The surface this binder covers is a short stretch of helix and the loops beside it, on a muconolactone isomerase domain-containing protein from the Bacteroidota/Chlorobiota group. The binder is a helical miniprotein of 93 residues. Every structure and binding effect described here is predicted by computation, and none is measured.

Target sequence: MASPQLYMAELDLPVPFTQEFISLIPAQRLAIGKLMTAGAVLSISVAADRSKAWTIISAKSEEQAREIISKFPISNMIRYTLRPLFVHETVDMGLPKMSMN

Starting binder sequence: HEEEEVSSEEMLELLLEYAMEYVEDLDPDVDEELIKEIEDVVKEIWKASGGDFFTYLEVIDIAAAAESAEDILERLQEELEEYEEEEEEEEEQ

The predicted pose of the binder on its target:
């Protein structure tokens, strides 16, 4: 079984935010929270101008990462790109920031 | 020509609908007075914050983290107090 790979998903959000999009946000936040608890999503960031979001997805393949995104409540209102990550480092309690493994 | 950008007022209406449904799902025996208190605090947060997408996310996240309707109210009251303290320090004209 191949080890999980990390993917950076860059999501293009609708501009402007319509009532339809905003109405889906509670469900979207819930879905992302479940994925974070399961370890399938490691982070999410939204640009200050609200035009883009970035999420790091842990998946066994690009196909699986696309399947995860396809189930987002907002999936029919966004476009996205995926880029596999070679290195991902973040602050972590009890671990050095400079771990290179 | 669909609706353009959602208005602050429309976002508040959606937020209140979400909060009411969420509170009742979380605590089916919730007192109607507590629901009204929660709604009133959400409206006050909306007014104090300027009512934008950031506030929308913030309130949703507070509600999602809570364990009961009383917990939701307490957390929202704490958030409102932070906005009111910031406003006083700035002495806005």
């Amino acid at each position: 079984m191949a080890s999980p790979q990390l993917y950076m998903a860059e999501l293009d959000l609708p501009v402007p935010f319509t009532q339809e999009f905003i109405s889906l946000i509670p469900a979207q936040r819930l879905a992302i929270g479940k994925l974070m608890t399961a370890g399938a999503v490691l982070s999410i960031s939204v640009a200050a101008d609200r035009s883009k979001a970035w999420t790091i997805i842990s998946a066994k393949s690009e196909e699986q990462a696309r399947e995860i995104i396809s189930k987002f409540p907002i999936s029919n209102m966004i476009r996205y790109t995926l880029r596999p990550l070679f290195v991902h480092e973040t602050v972590d309690m009890g671990l050095p920031k400079m771990s290179m493994n | 020509h669909e609706e353009e950008e959602v208005s602050s007022e429309e976002m508040l209406e959606l937020l209140l609908e979400y909060a009411m449904e969420y509170v009742e799902d979380l605590d089916p025996d919730v007192d109607e007075e507590l629901i009204k208190e929660i709604e009133d605090v959400v409206k006050e947060i909306w007014k104090a914050s300027g009512g934008d997408f950031f506030t929308y996310l913030e309130v949703i996240d507070i509600a999602a983290a809570a364990e009961s309707a009383e917990d939701i109210l307490e957390r929202l009251q704490e958030e409102l107090e932070e906005y009111e303290e910031e406003e006083e320090e700035e002495e806005e004209q």

The target's helix presents Gln19, Ile22, Ser23, Ile25, Pro26, Arg29 and Leu30, while its loops supply Pro16, Phe17, Thr18 and Arg50. The binder meets them with its N-terminal loop and its first and third helices. The starting sequence is the initial working design, and each variant is made from, and compared with, the working design of the moment.

The first variant has histidine in place of Glu10, valine in place of Leu14 and arginine in place of Ile60. Glu10 grazes the target's Gln19, Leu14 rests on its Ile22 and Ser23, and Ile60 lies against its Pro26 and Arg29. The combination is predicted to impair binding severely, and no reliable pose emerges. A positive charge beside the target's Arg29 is a plausible cause, though the three mutations cannot be separated.

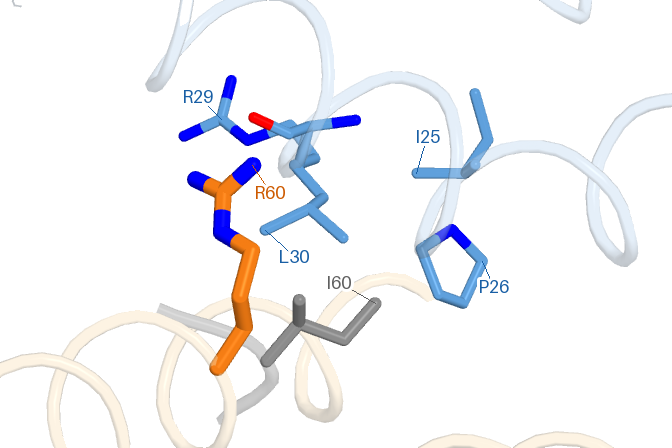
Arginine in place of Ile60, overlaid on the earlier pose near the target's Pro26 and Arg29, with the old side chain gray, the new one orange and target residues blue. Throughout, dashed lines are the polar contacts of just the one model drawn; the text follows the consensus of the predictions, so the two can differ.

Next comes phenylalanine in place of Tyr18, a first-helix residue whose ring lies on the target's Pro26. This variant is far superior by the score and becomes the working design. The new ring also lies on Pro26, so the contacts do not explain the gain. One possibility is that the tyrosine hydroxyl is costly to shield from water in these nonpolar surroundings.

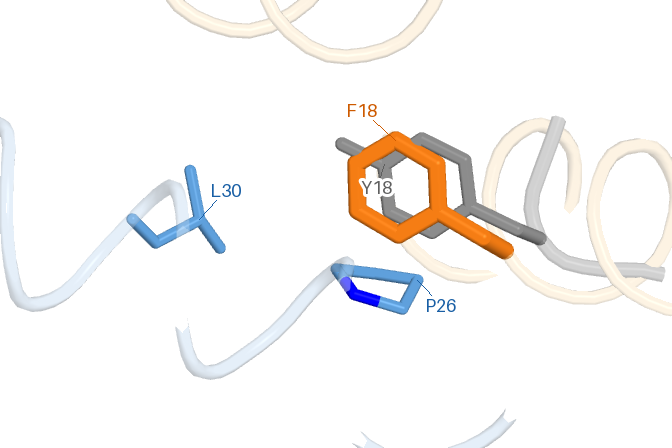
Phenylalanine in place of Tyr18, with the target's Pro26 and Leu30.

Valine in place of Ile60 removes one carbon from a side chain that now touches the target's Ile25, Pro26 and Arg29. The mutation is computed to be strongly unfavorable. Valine keeps Pro26 and Arg29 but misses Ile25. Elsewhere, the binder's Val6 loses its backbone hydrogen bond to the target's Phe17 and Leu14 leaves the target's Ser23, while Val6 and Ala64 gain contact with the target's Thr18 and Leu30, respectively. The smaller side chain seems to alter how the whole binder settles.

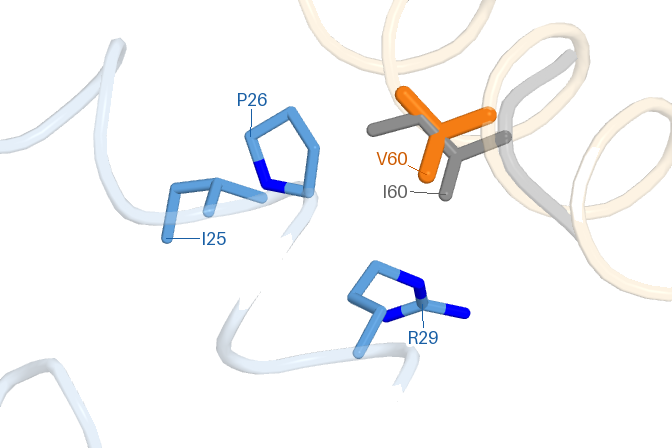
Valine in place of Ile60, with the target's Ile25, Pro26 and Arg29.

Another variant combines serine in place of Leu14, arginine in place of Tyr56 and serine in place of Asp61. Leu14 covers the target's Ile22 and Ser23. Tyr56 lies across its Ile22, Ile25 and Pro26 and hydrogen-bonds to the Ile22 backbone, and Asp61 forms a salt bridge with its Arg29. Predicted binding is greatly impaired, with no dependable pose. Giving up nonpolar cover and both polar links at once is probably too much.

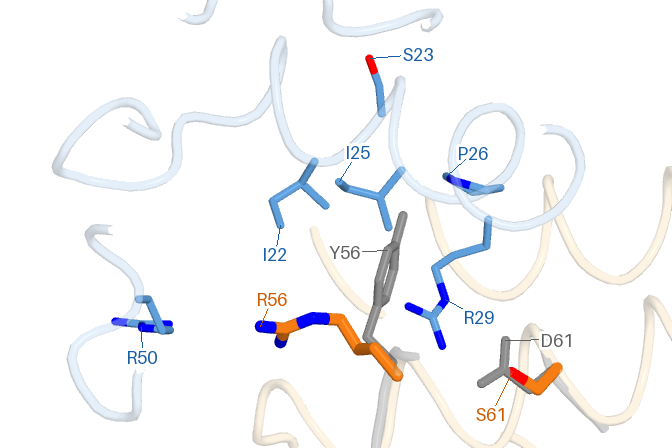
Arginine in place of Tyr56 and serine in place of Asp61, overlaid on the earlier pose by the target's Ile22, Pro26 and Arg29.

Three mutations fall in the third helix: methionine in place of Phe53, leucine in place of Ile60 and tyrosine in place of Asp61. Phe53 nestles among the target's Phe17, Ile22, Ile25 and Arg50, Ile60 spans its Ile25, Pro26 and Arg29, and Asp61 pairs with that arginine. By the score, the result is far inferior, and its placement is uncertain. Methionine and leucine remain nonpolar, so altered shape or the missing charge pair may be responsible.

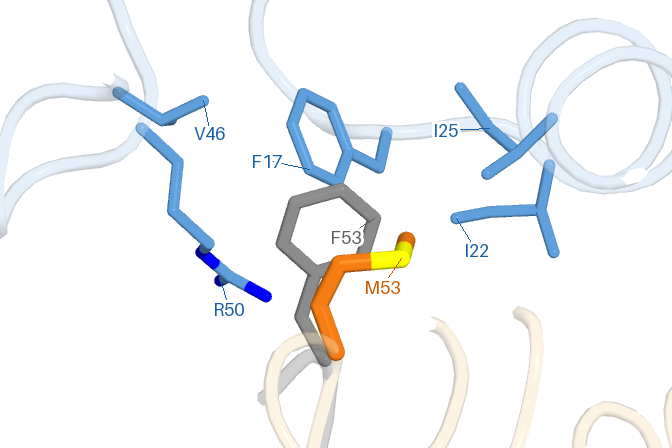
Methionine in place of Phe53, overlaid on the earlier pose among the target's Phe17, Ile22, Ile25 and Arg50.

The next variant carries arginine in place of Glu3, threonine in place of Glu4 and tyrosine in place of Phe18. The two glutamates only skim the target's Phe17 to Gln19 stretch, and Phe18 sits on its Pro26. Together these are computed to be highly unfavorable. The new loop residues remain marginal contacts, and the tyrosine still meets Pro26. The restored hydroxyl is the natural suspect, given the earlier comparison at this position, although the loop mutations may contribute.

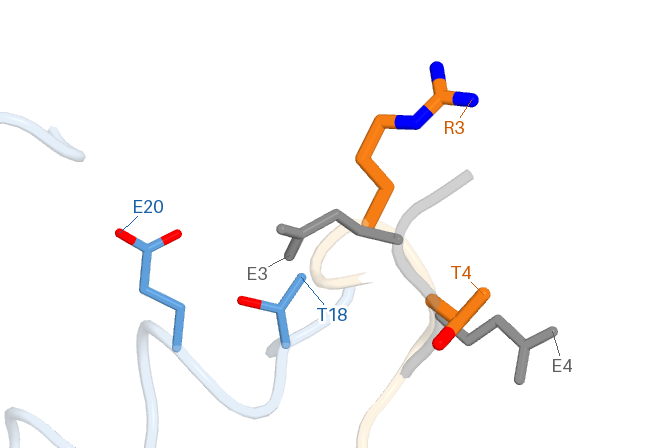
Threonine in place of Glu4 and arginine in place of Glu3, with the target's Thr18 and Glu20.

Isoleucine in place of Glu4 and methionine in place of Glu5 are tried with tryptophan in place of Tyr56. Glu4 hardly reaches the target, Glu5 leans on its Pro16, and Tyr56 both packs against its helix and bonds to the backbone of its Ile22. The set is predicted to impair binding sharply and yields no trustworthy pose. Tryptophan is bulkier and lacks the hydroxyl, which may matter in a site shaped around tyrosine.

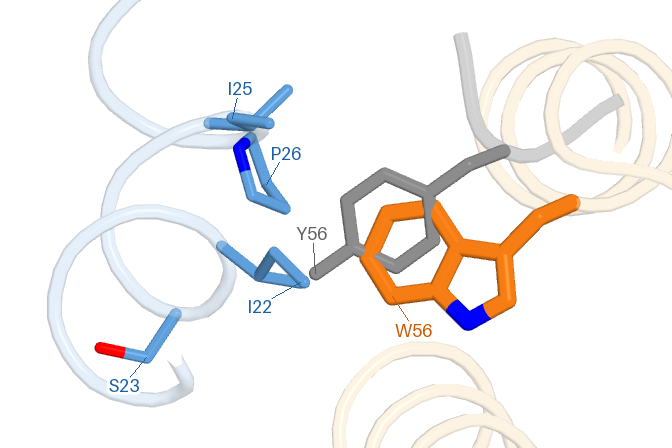
Tryptophan in place of Tyr56, with the target's Ile22, Ser23, Ile25 and Pro26.

A further variant has aspartate in place of both Glu3 and Val6, and phenylalanine in place of Ile60. Glu3 brushes the target's Thr18. Val6 bonds backbone to backbone with its Phe17 and touches its Phe17, Gln19 and Ile22, while Ile60 meets its Ile25, Pro26 and Arg29. This design is much inferior by the score and cannot be placed with confidence. A carboxylate against nonpolar groups, or a ring too large for position 60, could each account for that.

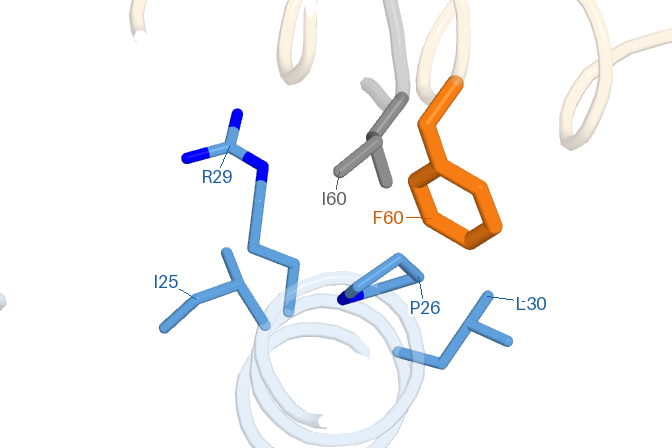
Phenylalanine in place of Ile60, with the target's Ile25, Pro26, Arg29 and Leu30.

Tyrosine in place of Val6 comes with lysine in place of Leu14 and phenylalanine in place of Tyr22. Val6 and Leu14 both press on the target's Ile22, and the binder's Tyr22 touches the target's Leu30. The computed effect is very unfavorable, and the pose is unresolved. Crowding at position 6 and a charge at position 14 may both spoil the packing around that isoleucine.

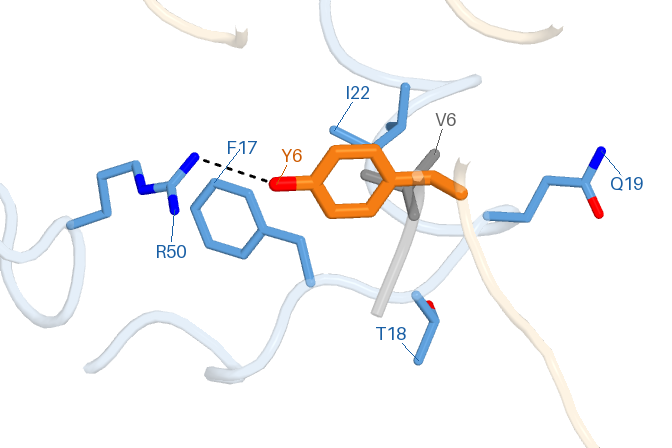
Tyrosine in place of Val6, with the target's Phe17, Thr18, Gln19 and Ile22.

Within the N-terminal loop, one variant puts serine in place of Glu3, leucine in place of Glu5 and serine in place of Val6. The original residues lie along the target's Pro16 to Gln19 segment, with Val6 also reaching its Ile22. A large impairment of binding is predicted, with no convincing pose. Serine can still make a backbone hydrogen bond, so the loss of valine's nonpolar side chain is a likely factor.

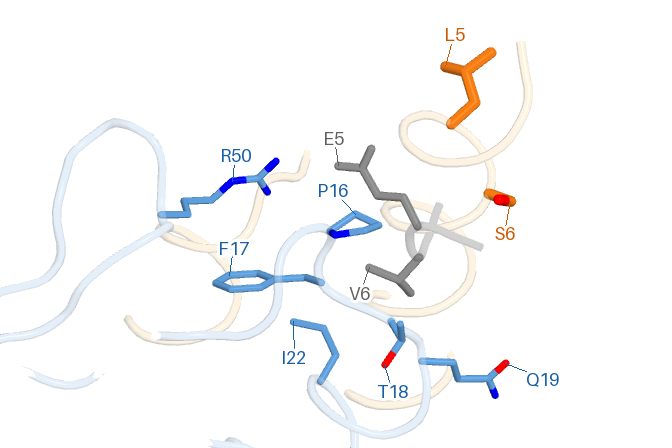
Serine in place of Val6 and leucine in place of Glu5, overlaid on the earlier pose by the target's Pro16, Phe17 and Ile22.

Histidine in place of Val6 is combined with valine in place of Tyr22 and tyrosine in place of Leu57. These binder positions contact, in turn, the target's Phe17, Gln19 and Ile22, its Leu30, and its Arg29. The variant is inferior by the score. The binder shifts, leaving His6 and Val22 without a stable partner, Tyr57 on the target's Ile25 and Ala64 on its Arg29. Glu5 comes off the target's Pro16, and Leu14 and Phe53 come off its Ile22, losses that the new contacts apparently cannot repay.

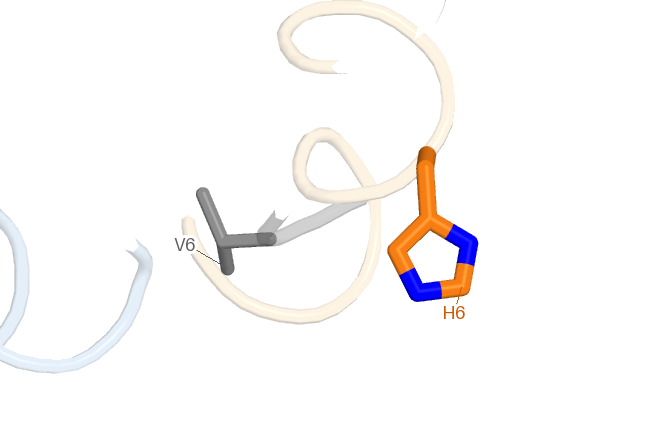
Histidine in place of Val6, with the old binder overlaid on the new pose and no target residue near enough to draw.

The following variant has aspartate in place of Glu4, leucine in place of Glu10 and valine in place of Ile60. Both glutamates lie at the fringe, near the target's Gln19, whereas Ile60 bears on its Ile25, Pro26 and Arg29. The mutations are computed to be unfavorable. Asp4 gains a salt bridge to the target's Arg50, and Leu10 settles on its Gln19. However, Val60 again misses Ile25, Val6 loses its backbone bond, and Phe53 leaves the target's Ile22. The setback is smaller than with Val60 alone, so the added contacts may partly compensate.

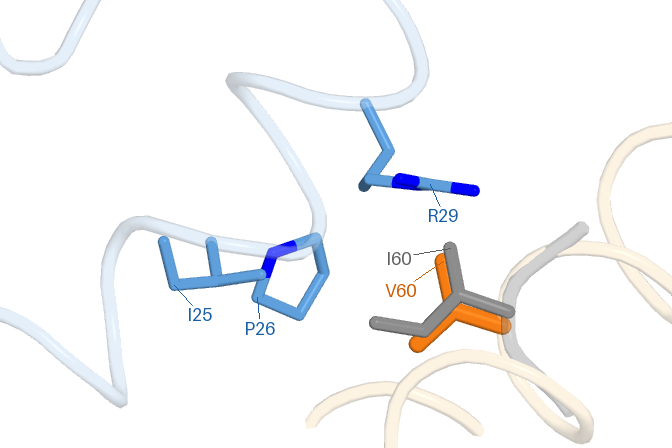
Valine in place of Ile60, beside the target's Ile25, Pro26 and Arg29.

Histidine in place of Val6 is also tested alone, at the position that holds the binder's loop against the target's Phe17, Gln19 and Ile22. It is predicted to impair binding greatly, and no reliable pose is found. This mutation is thus sufficient for a large loss, probably because a flat, polar ring fits poorly where a compact hydrocarbon sits.

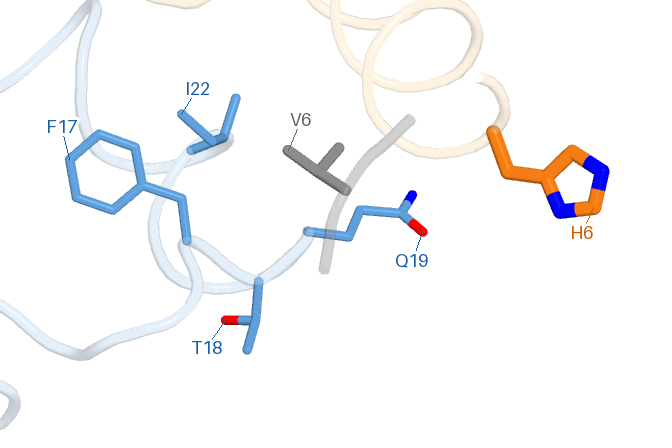
Histidine in place of Val6, overlaid on the earlier pose by the target's Phe17, Gln19 and Ile22.

Aspartate in place of both Glu3 and Phe18 accompanies serine in place of Tyr22. Glu3 is peripheral, while the two rings cover the target's Pro26 and Leu30, respectively. The outcome is far inferior by the score, with no settled placement. Small polar side chains presumably leave this nonpolar patch without a matching partner.

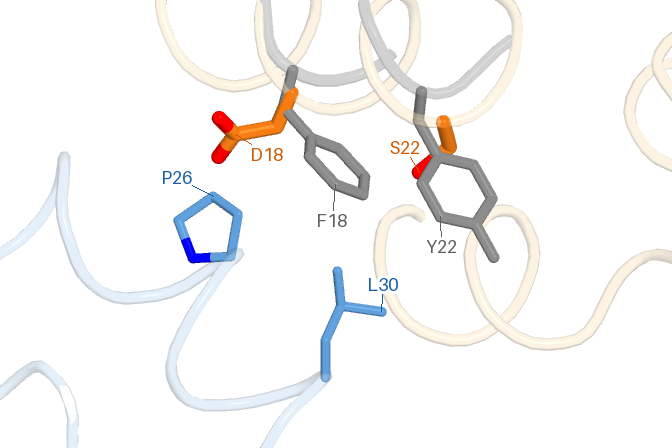
Aspartate in place of Phe18 and serine in place of Tyr22, overlaid on the earlier pose by the target's Pro26 and Leu30.

Another set brings isoleucine in place of Val6, lysine in place of Glu24 and isoleucine in place of Ala64. Val6 holds the target's Phe17, Gln19 and Ile22, Glu24 has no lasting contact, and Ala64 just reaches the target's Leu30. These are predicted to improve binding, and all three enter the working design. Ile6 keeps valine's backbone bond and contacts and adds the target's Thr18, Ile64 packs against its Arg29 and Leu30, and Lys24 stays clear. Fuller packing at both ends of the site is the likely reason, though no single mutation can be credited.

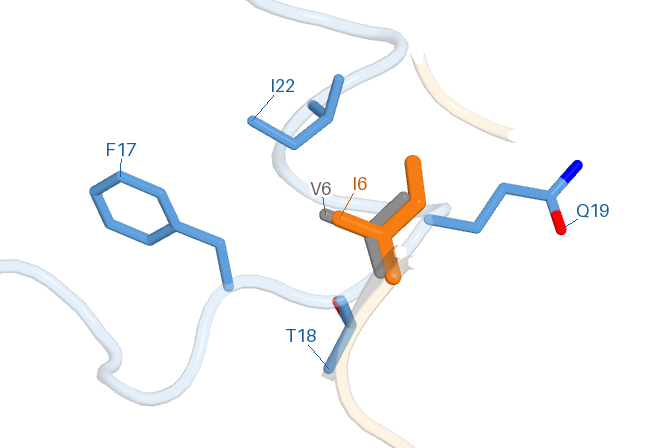
Isoleucine in place of Val6, with the target's Phe17, Thr18, Gln19 and Ile22.

Glutamate in place of Ile60 changes a residue that, in the updated design, lies on the target's Pro26 and Arg29. It is computed to be severely unfavorable and gives no credible pose. Although a glutamate might be expected to pair with the arginine, this position seems to need hydrocarbon against the proline ring and the arginine's nonpolar stem.

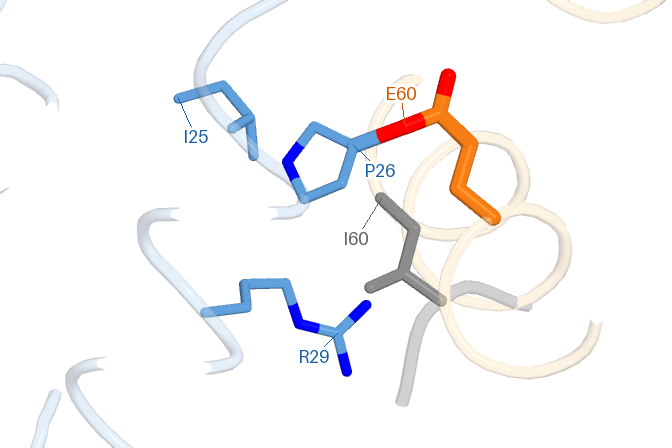
Glutamate in place of Ile60, with the target's Ile25, Pro26 and Arg29.

Asparagine in place of Glu2 is joined by glutamate in place of Asp29 and valine in place of Leu57. Of these binder residues, only Leu57 has a steady contact, with the target's Arg29. The variant is superior by the score and becomes the working design. Val57 still touches Arg29, Asn2 grazes the target's Thr18, Glu29 stays away, and the binder's Tyr22 leaves the target's Leu30. These contacts offer no clear explanation for the gain.

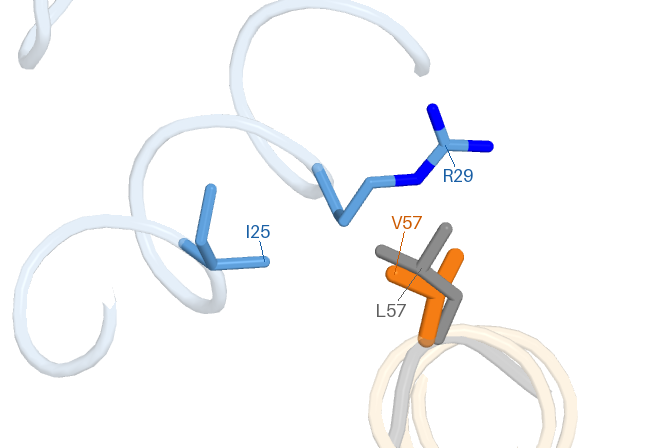
Valine in place of Leu57, with the target's Ile25 and Arg29.

That design is the best overall, far superior to the start by the score, and its interface is predicted with confidence. It carries Asn2, Ile6, Phe18, Lys24, Glu29, Val57 and Ile64.

Final binder sequence: HNEEEISSEEMLELLLEFAMEYVKDLDPEVDEELIKEIEDVVKEIWKASGGDFFTYVEVIDIAIAAESAEDILERLQEELEEYEEEEEEEEEQ

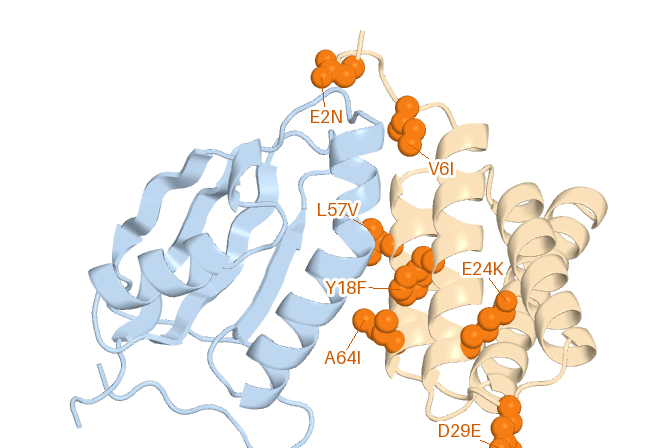
The final complex, with the target pale blue, the binder pale orange and side chains that differ from the start as orange spheres.

The predictions favor a binder that covers this target's nonpolar ridge with closely fitted side chains. Around the target's Ile22, that means valine or isoleucine at binder position 6, bonded through its backbone to the target's Phe17, together with Met11, Leu14, Phe53 and Tyr56. Around the target's Pro26, it means phenylalanine rather than tyrosine at position 18 and isoleucine at position 60. The binder's Val57 and Ile64 flank the target's Arg29, with Ile64 also covering its Leu30.

Polar links complete the modelled interface: the binder's Tyr56 bonds to the backbone of the target's Ile22, and its Asp61 and Asp52 pair with the target's Arg29 and Arg50, respectively. The evidence is most direct at positions 6, 18 and 60, since Leu14, Phe53, Tyr56 and Asp61 change only alongside other residues, and Met11 and Asp52 are never varied. The predictions argue against polar or aromatic side chains at position 6, a hydroxyl or charge at position 18, and a smaller or charged residue at position 60. They also discourage trading central packing for new contacts at the rim.